# Refining a helical minibinder against the lactose-specific EIIA protein

The starting design was a 76-residue minibinder that laid two helices across a helical surface of its target, the lactose-specific EIIA component of a bacterial phosphotransferase system (PTS).

Target sequence: MNREEATLLGFEIVAYAGEARSYLLEALKAAEKGDYDKAEALCEEANTSIKEAHKAQTSLLTMEASGDDIEYSVTMMHGQDHLMTTLLLRDLMKHLIELYKRESN

Starting binder sequence: SRAILEQALSELEIGIAVLRRLKRRGAPPLLDREKRFLRIIARTAGRLVRRVGTPDDGDVIDAIRRRARELVRLAN

Co-folded model of the target and the binder:
């Protein structure tokens, strides 16, 4: 994989991880307003986007496991950071929504 | 919030530079998958402007809008 191909793969991860994060932040806004059904639906949209980012990441792992040379790309590494921070936010979502539910009582 | 907008602008500019480089090298047309995720980057930048943009950010907002349109055009 040359540098341009690695960079495009990195952008794919950035795109889907960024989309997922946008949905998760919107889910928090919905929960703040008490619309928990909308918050859950937005979390499911985020999970769909995360699945696409994971597919791109799996392509990298498969190429490495098969012994293909992969050129270094800063954008590919940046995409990994976007995915990791988005996964952290997703793991926190249940707790954050529960806090909003307690405030409404 | 200014830093978040500048990051989005940087991502758009890098995407544009990559697409122009591919075109100069005679790369094959983008796959439908590639067109789709590039349009997602542009759309996400637009949502960010709406969520966090302020009147003091006018210069970076204008740049984001121009670059998002250019990225979509190049991806087509």
């Amino acid at each position: 994989m040359n540098r341009e191909e690695a960079t495009l793969l990195g952008f794919e991860i950035v795109a889907y991880a960024g989309e997922a994060r946008s949905y998760l932040l919107e889910a928090l806004k919905a929960a703040e307003k008490g619309d928990y059904d909308k918050a859950e639906a937005l979390c499911e949209e985020a999970n769909t986007s995360i699945k696409e980012a994971h597919k791109a990441q799996t392509s990298l792992l498969t190429m490495e496991a098969s012994g293909d040379d992969i050129e270094y790309s800063v954008t590919m590494m940046h995409g990994q950071d976007h995915l990791m921070t988005t996964l952290l936010l997703r793991d926190l979502m249940k707790h954050l929504i529960e806090l909003y539910k307690r405030e409404s009582n | 919030s200014r830093a978040i907008l500048e990051q989005a602008l940087s991502e758009l500019e890098i995407g544009i530079a990559v697409l122009r480089r591919l075109k100069r090298r005679g790369a094959p047309p983008l796959l439908d998958r590639e067109k789709r995720f590039l349009r997602i980057i542009a759309r996400t930048a637009g949502r960010l402007v709406r969520r966090v943009g302020t009147p003091d950010d006018g210069d970076v907002i204008d740049a984001i809008r121009r670059r998002a349109r250019e990225l979509v055009r190049l991806a087509n």

On the binder's first helix, Gln7 and Glu11 hydrogen-bonded to target His78, with Glu11 also reaching target His82. Binder Ile14 rested on target Phe11, while binder Arg21 and Arg25 formed salt bridges with target Glu4, which binder Leu22 also touched.

On the second helix, Phe37, Ile40 and Ile41 covered a largely hydrophobic patch around target Leu8, Phe11, Ala15 and Tyr16. Binder Arg33 and Arg43 paired with target Glu12 and Glu19, respectively, and binder Arg51 lay against target Leu25.

All structures and binding outcomes here were computed, not measured. Each round compared a variant with the incumbent, the best design up to that point.

## 1. Arg51 to Leu

Changing Arg51 to Leu on the binder's second helix was predicted to strengthen binding greatly. Where arginine had touched target Leu25, leucine settled against target Ser22, Glu26 and Lys29, with a backbone hydrogen bond to that lysine. Binder Glu11, Arg47 and Leu48 also gained contacts with target Val14, Tyr23 and Ser22, respectively.

A compact, uncharged side chain may have sat more easily beside the target lysine, letting the helix seat better. This variant became the incumbent.

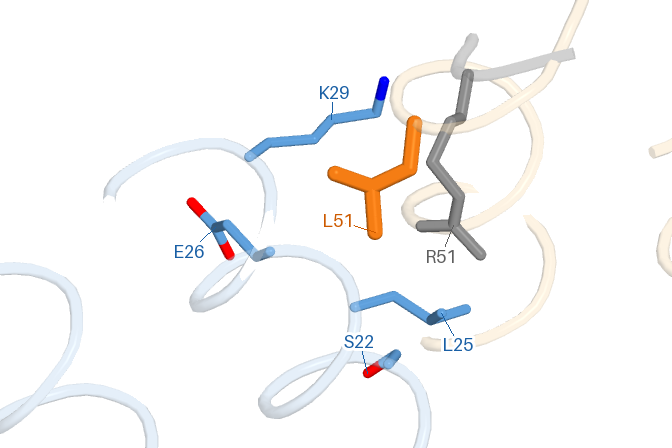
Binder Arg51 to Leu, with the old side chain in gray, the new one in orange, and target Ser22, Leu25, Glu26 and Lys29 in blue. Only one of the repeated predictions is pictured each time, with dashes for its possible hydrogen bonds; only those that persist from model to model count as bonds in the text.

## 2. Gly15 to Trp and Arg47 to Phe

With Gly15 to Trp and Arg47 to Phe in the binder, predicted binding was sharply reduced. Gly15 had grazed target Phe11, while Arg47 had hydrogen-bonded to target Ser22, touched Tyr23 and paired with Glu26. The variant could not be placed reliably. Crowding by tryptophan or loss of arginine's polar bonds could have been responsible, and neither substitution was kept.

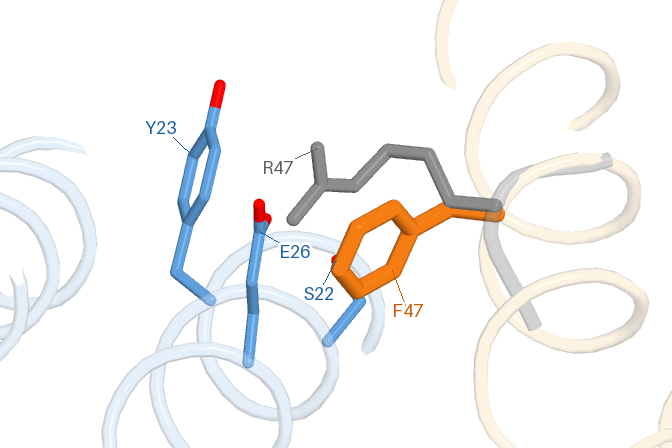
Binder Arg47 to Phe near target Ser22, Tyr23 and Glu26, with the variant overlaid on the earlier design's position.

## 3. Arg33 to Leu

The modelled interface deteriorated badly on changing binder Arg33 to Leu. The salt bridge to target Glu12 disappeared, and leucine only brushed target Glu12 and Tyr16. Although binder Ile41 gained contact with target Val14, that apparently could not replace the charge pair. The incumbent stayed.

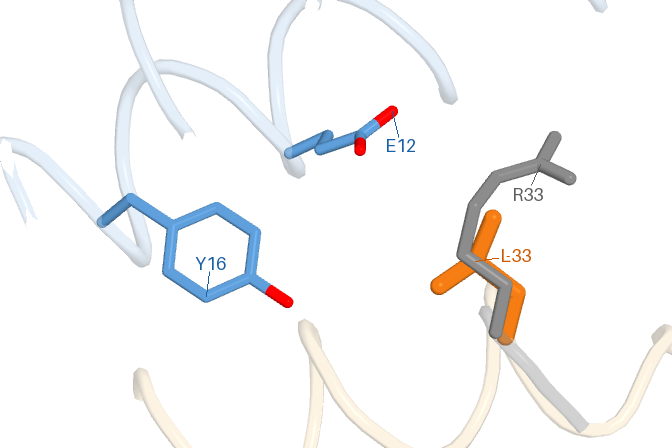
Binder Arg33 to Leu beside target Glu12 and Tyr16.

## 4. Arg21 to Ala

Arg21 to Ala, on the binder's first helix, was predicted to be deleterious. Arginine had formed a salt bridge with target Glu4, whereas alanine found no lasting partner. Binder Gln7 also switched from target His78 to His82, and binder Glu11 lost its packing against His78. The bridge may have helped hold this helix in position, and arginine was retained.

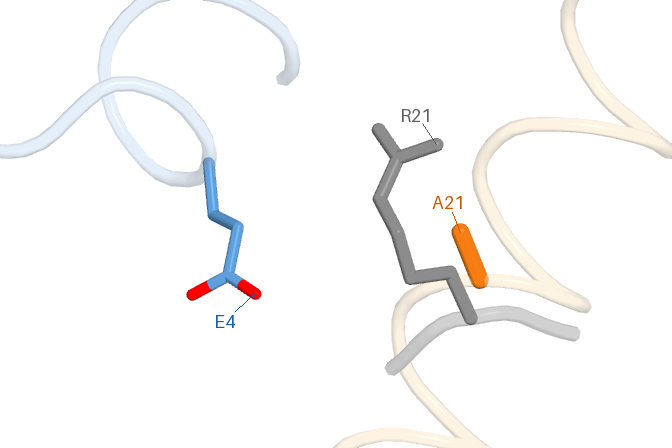
Binder Arg21 to Ala with target Glu4.

## 5. Arg33 to Glu and Arg43 to Lys

The binder substitutions Arg33 to Glu and Arg43 to Lys made the modelled interaction much weaker. The salt bridges to target Glu12 and Glu19 were lost, and neither new residue held a contact. Glutamate was probably repelled by target Glu12, while lysine kept its charge but lacked arginine's reach. Their effects could not be separated, and both were discarded.

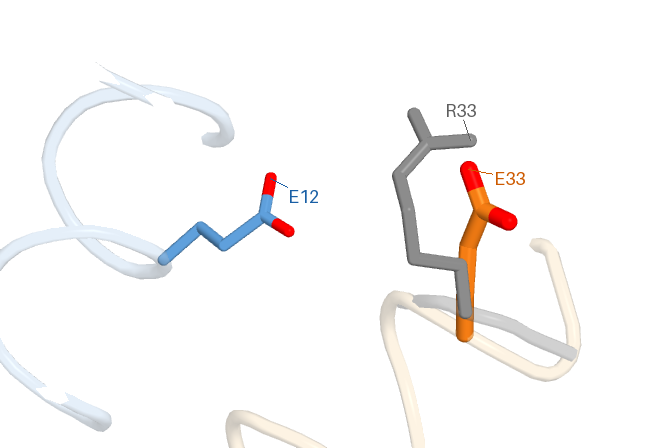
Binder Arg33 to Glu with target Glu12.

## 6. Phe37 to Met

Predicted binding was reduced by Phe37 to Met on the binder's second helix. In the incumbent, the ring lay against target Phe11 and Glu12. Methionine touched both and also target Leu8, so the contacts did not explain the decline, though ordering a flexible side chain may have carried a cost. The incumbent remained.

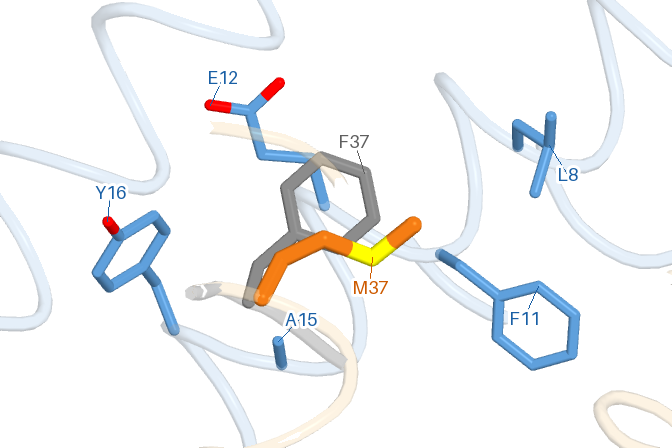
Binder Phe37 to Met among target Leu8, Phe11, Glu12, Ala15 and Tyr16.

## 7. Arg21 to Lys and Thr44 to His

Together, Arg21 to Lys and Thr44 to His in the binder were predicted to weaken binding severely. Arg21 had paired with target Glu4, and Thr44 had sat against target Gly18. No dependable arrangement emerged for the variant. Helices can approach closely at a glycine, so histidine may have been too bulky, but the lysine could also have contributed. The pair was dropped.

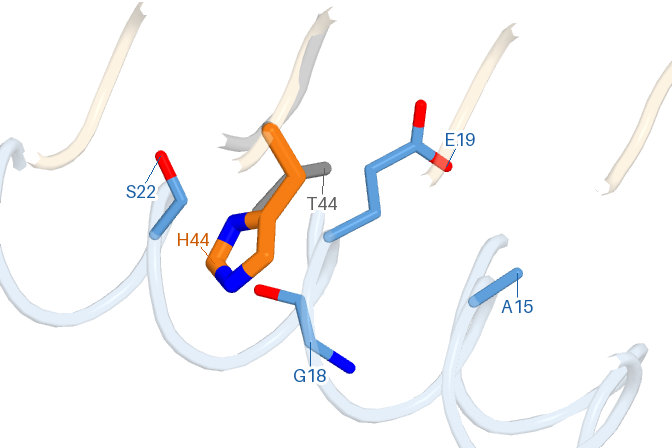
Binder Thr44 to His near target Ala15, Gly18, Glu19 and Ser22.

## 8. Ile4 to Gln and Arg33 to Ala

Combining binder Ile4 to Gln with Arg33 to Ala was predicted to be highly deleterious. Position 4 merely traded a faint contact with target Arg21 for one with target Leu25, while alanine gave up the bridge to target Glu12. Binder Gln7 moved its hydrogen bond from target His78 to His82, and binder Leu48 left target Ser22. Round 3 made the lost bridge the likelier cause, though this round did not isolate it. Neither change was carried forward.

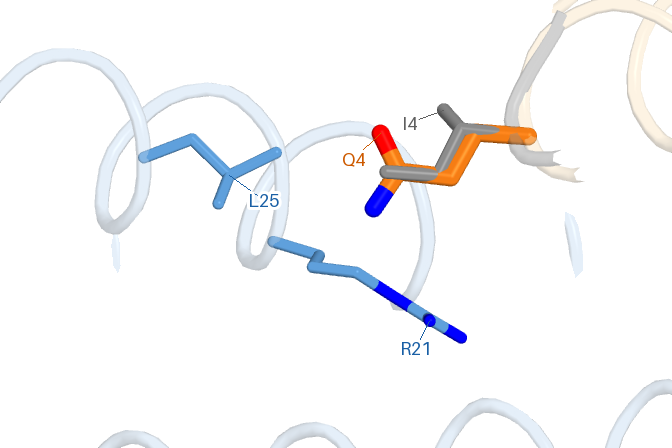
Binder Ile4 to Gln beside target Arg21 and Leu25.

## 9. Ile40 to Ser

The modelled interaction became far weaker with binder Ile40 to Ser. Isoleucine had nestled among target Ala15, Tyr16 and Glu19, and without it the binder's placement was uncertain. Small, polar serine probably could not cover that surface. Isoleucine stayed.

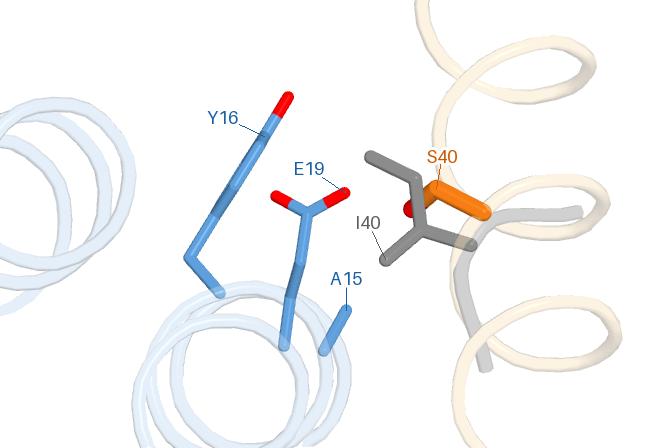
Binder Ile40 to Ser near target Ala15, Tyr16 and Glu19, with the variant superimposed on the earlier design.

## 10. Ile40 to Lys

Binder Ile40 to Lys greatly reduced predicted binding. Lysine might in principle have paired with target Glu19, but no convincing complex resulted. Taken with serine, this suggested that the site around target Ala15 and Tyr16 needed a hydrophobic partner. The incumbent held.

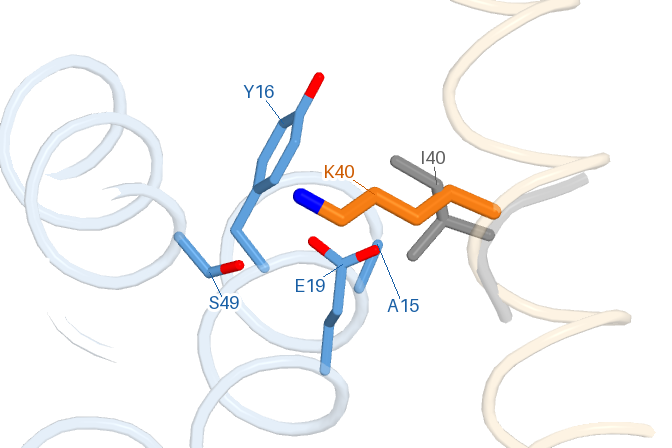
Binder Ile40 to Lys near target Ala15, Tyr16, Glu19 and Ser49, with the variant superimposed on the earlier design.

## 11. Gln7 to Glu

Gln7 to Glu, on the binder's first helix, was predicted to be neutral. Glutamate still rested against target His78 but exchanged the hydrogen bond to it for a salt bridge with target Arg21. The two polar interactions seemed roughly equivalent, and the incumbent kept glutamine.

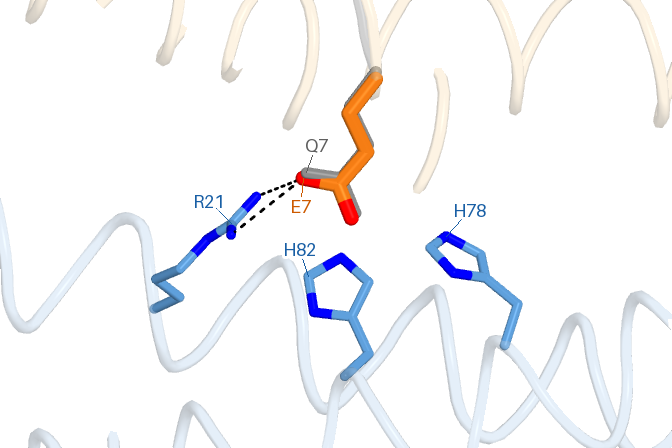
Binder Gln7 to Glu with target Arg21, His78 and His82.

## 12. Arg25 to Ala

Predicted binding was essentially unchanged by binder Arg25 to Ala. A salt bridge to target Glu4 vanished with nothing in its place. Binder Arg21 may have been partner enough for that glutamate: compared with round 4, this suggested that similar-looking bridges can differ in value. The substitution was not adopted.

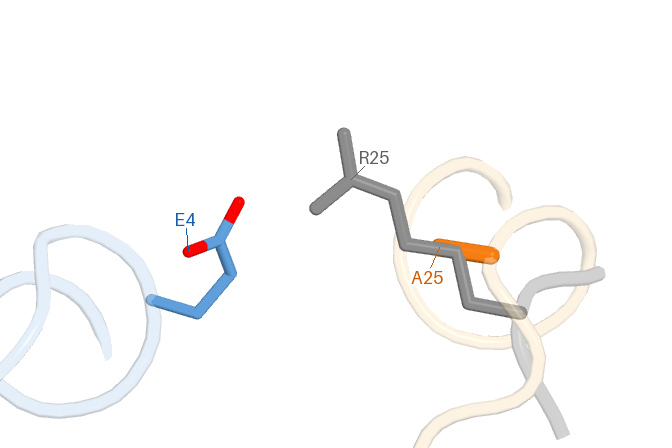
Binder Arg25 to Ala with target Glu4.

## 13. Arg25 to Lys

Changing binder Arg25 to Lys left the modelled interaction about as strong as before. Lysine preserved the bridge to target Glu4, while binder Gln7 lost its hydrogen bond to target His78 at no evident cost. Position 25 appeared tolerant, and the incumbent stood.

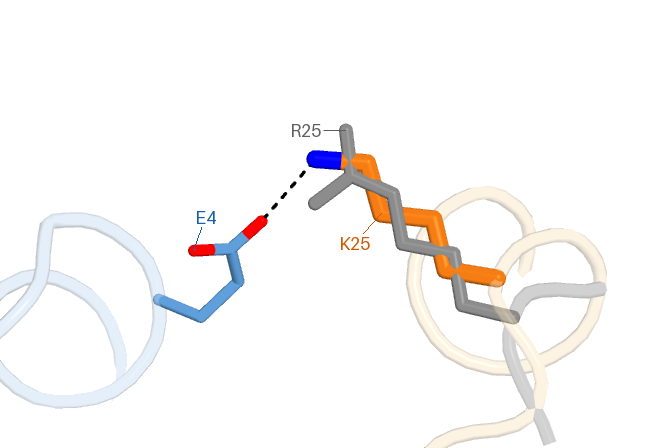
Binder Arg25 to Lys with target Glu4.

## 14. Gln7 to Thr

Binder Gln7 to Thr made little difference to predicted binding. The shorter threonine only skimmed target His78, giving up glutamine's hydrogen bond and close packing. Those contacts therefore seemed dispensable, but with no gain, glutamine remained.

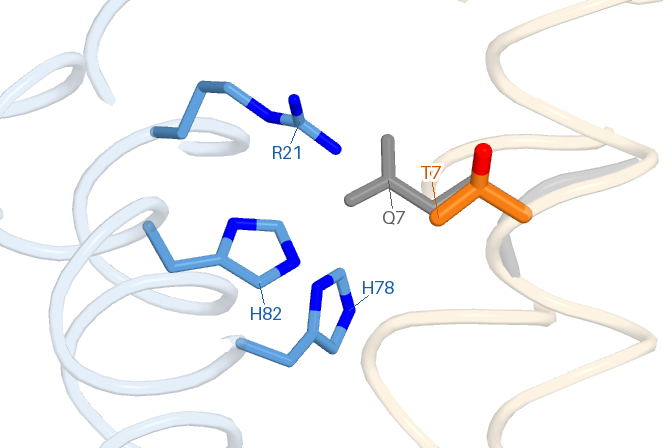
Binder Gln7 to Thr with target Arg21, His78 and His82.

## 15. Phe37 to Thr

Phe37 to Thr in the binder was predicted to weaken binding greatly. The ring's contacts with target Phe11 and Glu12 gave way to a poorly defined complex. Threonine is polar and branches close to the backbone, which may have suited neither the helix nor the hydrophobic patch opposite. It was set aside.

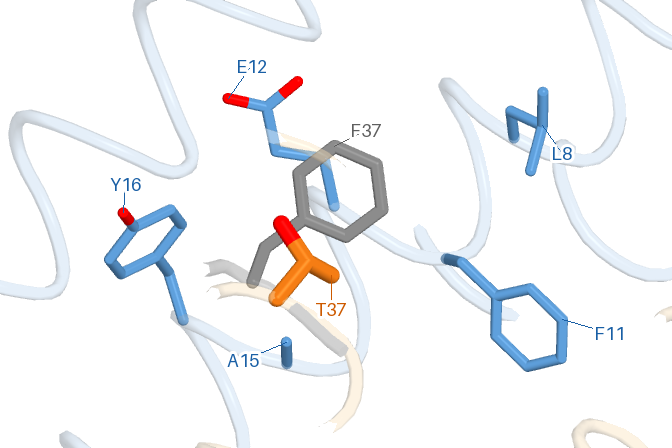
Binder Phe37 to Thr among target Leu8, Phe11, Glu12, Ala15 and Tyr16.

## 16. Phe37 to Lys

With binder Phe37 to Lys, the modelled interface deteriorated sharply. The binder sat differently, and residue 37 left target Phe11 and Glu12 for a glancing contact with target His95. Burying a charge beside target Phe11 was probably too costly, despite the nearby glutamate. The incumbent was retained.

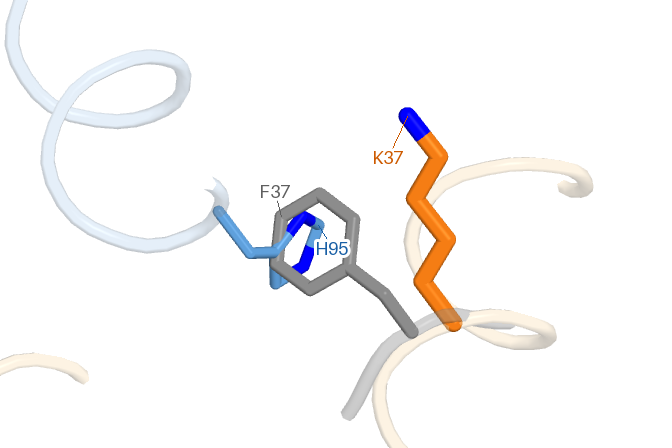
Binder Phe37 to Lys near target His95, with the old binder overlaid on the new placement.

## 17. Phe37 to Ala

Binder Phe37 to Ala was predicted to be beneficial. Alanine kept contact with target Glu12 but not Phe11. Meanwhile binder Leu30 and Glu34 came to rest on target Leu8, even though this brought Glu34 near the like charge of target Glu12.

Removing the ring may have let these neighbors approach. Alanine also favors helices and avoids methionine's flexibility, threonine's branching and lysine's charge. This variant, still carrying Leu51, became the incumbent.

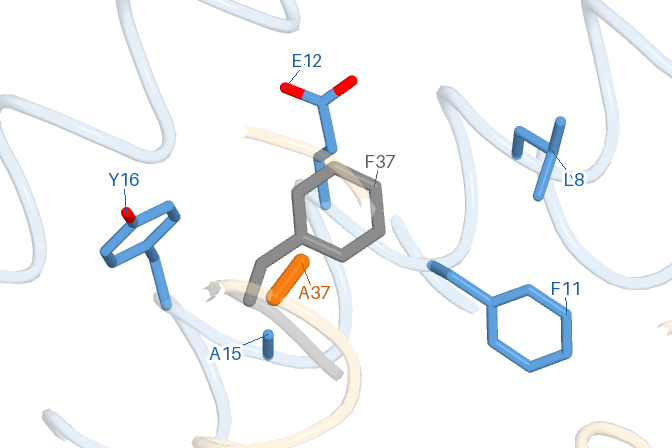
Binder Phe37 to Ala among target Leu8, Phe11, Glu12, Ala15 and Tyr16.

## 18. Leu22 to Arg and Leu38 to Phe

The modelled interface improved with binder Leu22 to Arg and Leu38 to Phe. Leu22 had touched target Glu4 and Leu8; arginine let go of Leu8 but stayed against Glu4 and added a salt bridge to it. Leu38 had contacted target Phe11, and phenylalanine extended that coverage to target Leu8. Better charge pairing, broader packing or both could have accounted for the gain. Both substitutions were kept.

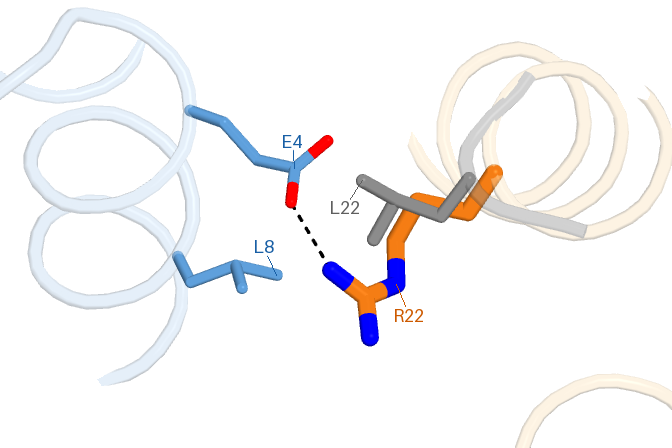
Binder Leu22 to Arg beside target Glu4 and Leu8.

## The final design and what the target wants

The best design combined Leu22 to Arg, Phe37 to Ala, Leu38 to Phe and Arg51 to Leu. Its interface was modelled with confidence, and its predicted binding was greatly improved over the start.

Final binder sequence: SRAILEQALSELEIGIAVLRRRKRRGAPPLLDREKRAFRIIARTAGRLVRLVGTPDDGDVIDAIRRRARELVRLAN

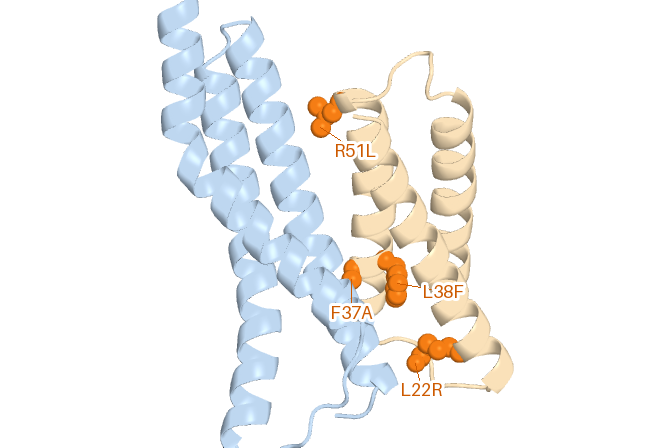
The whole final complex, with the target in pale blue, the binder in pale orange and side chains that differ from the start as orange spheres.

The predictions favored a hydrophobic center over target Leu8, Phe11, Val14, Ala15 and Tyr16, supplied by binder Ile14, Val18, Leu30, Phe38, Ile40 and Ile41. Binder position 40 did best with isoleucine, and position 37 with small alanine. Toward target Ser22 and Lys29, leucine was strongly preferred to arginine at binder position 51.

Around that center, the favored design met target glutamates with arginines: binder Arg22 at Glu4, Arg33 at Glu12, Arg43 at Glu19 and Arg47 at Glu26. Support was clearest for Arg33, since the others changed only in paired substitutions. Binder Arg21 also mattered when tested, although it was not among the final contacts. Binder Glu11 kept its hydrogen bonds to target His78 and His82 but was never varied, while binder positions 7 and 25 tolerated the changes tried.

In the binder, the predictions disfavored polar or charged residues at positions 37 and 40, loss of the positive charge at 33 and, less certainly, bulky side chains at positions 15 and 44.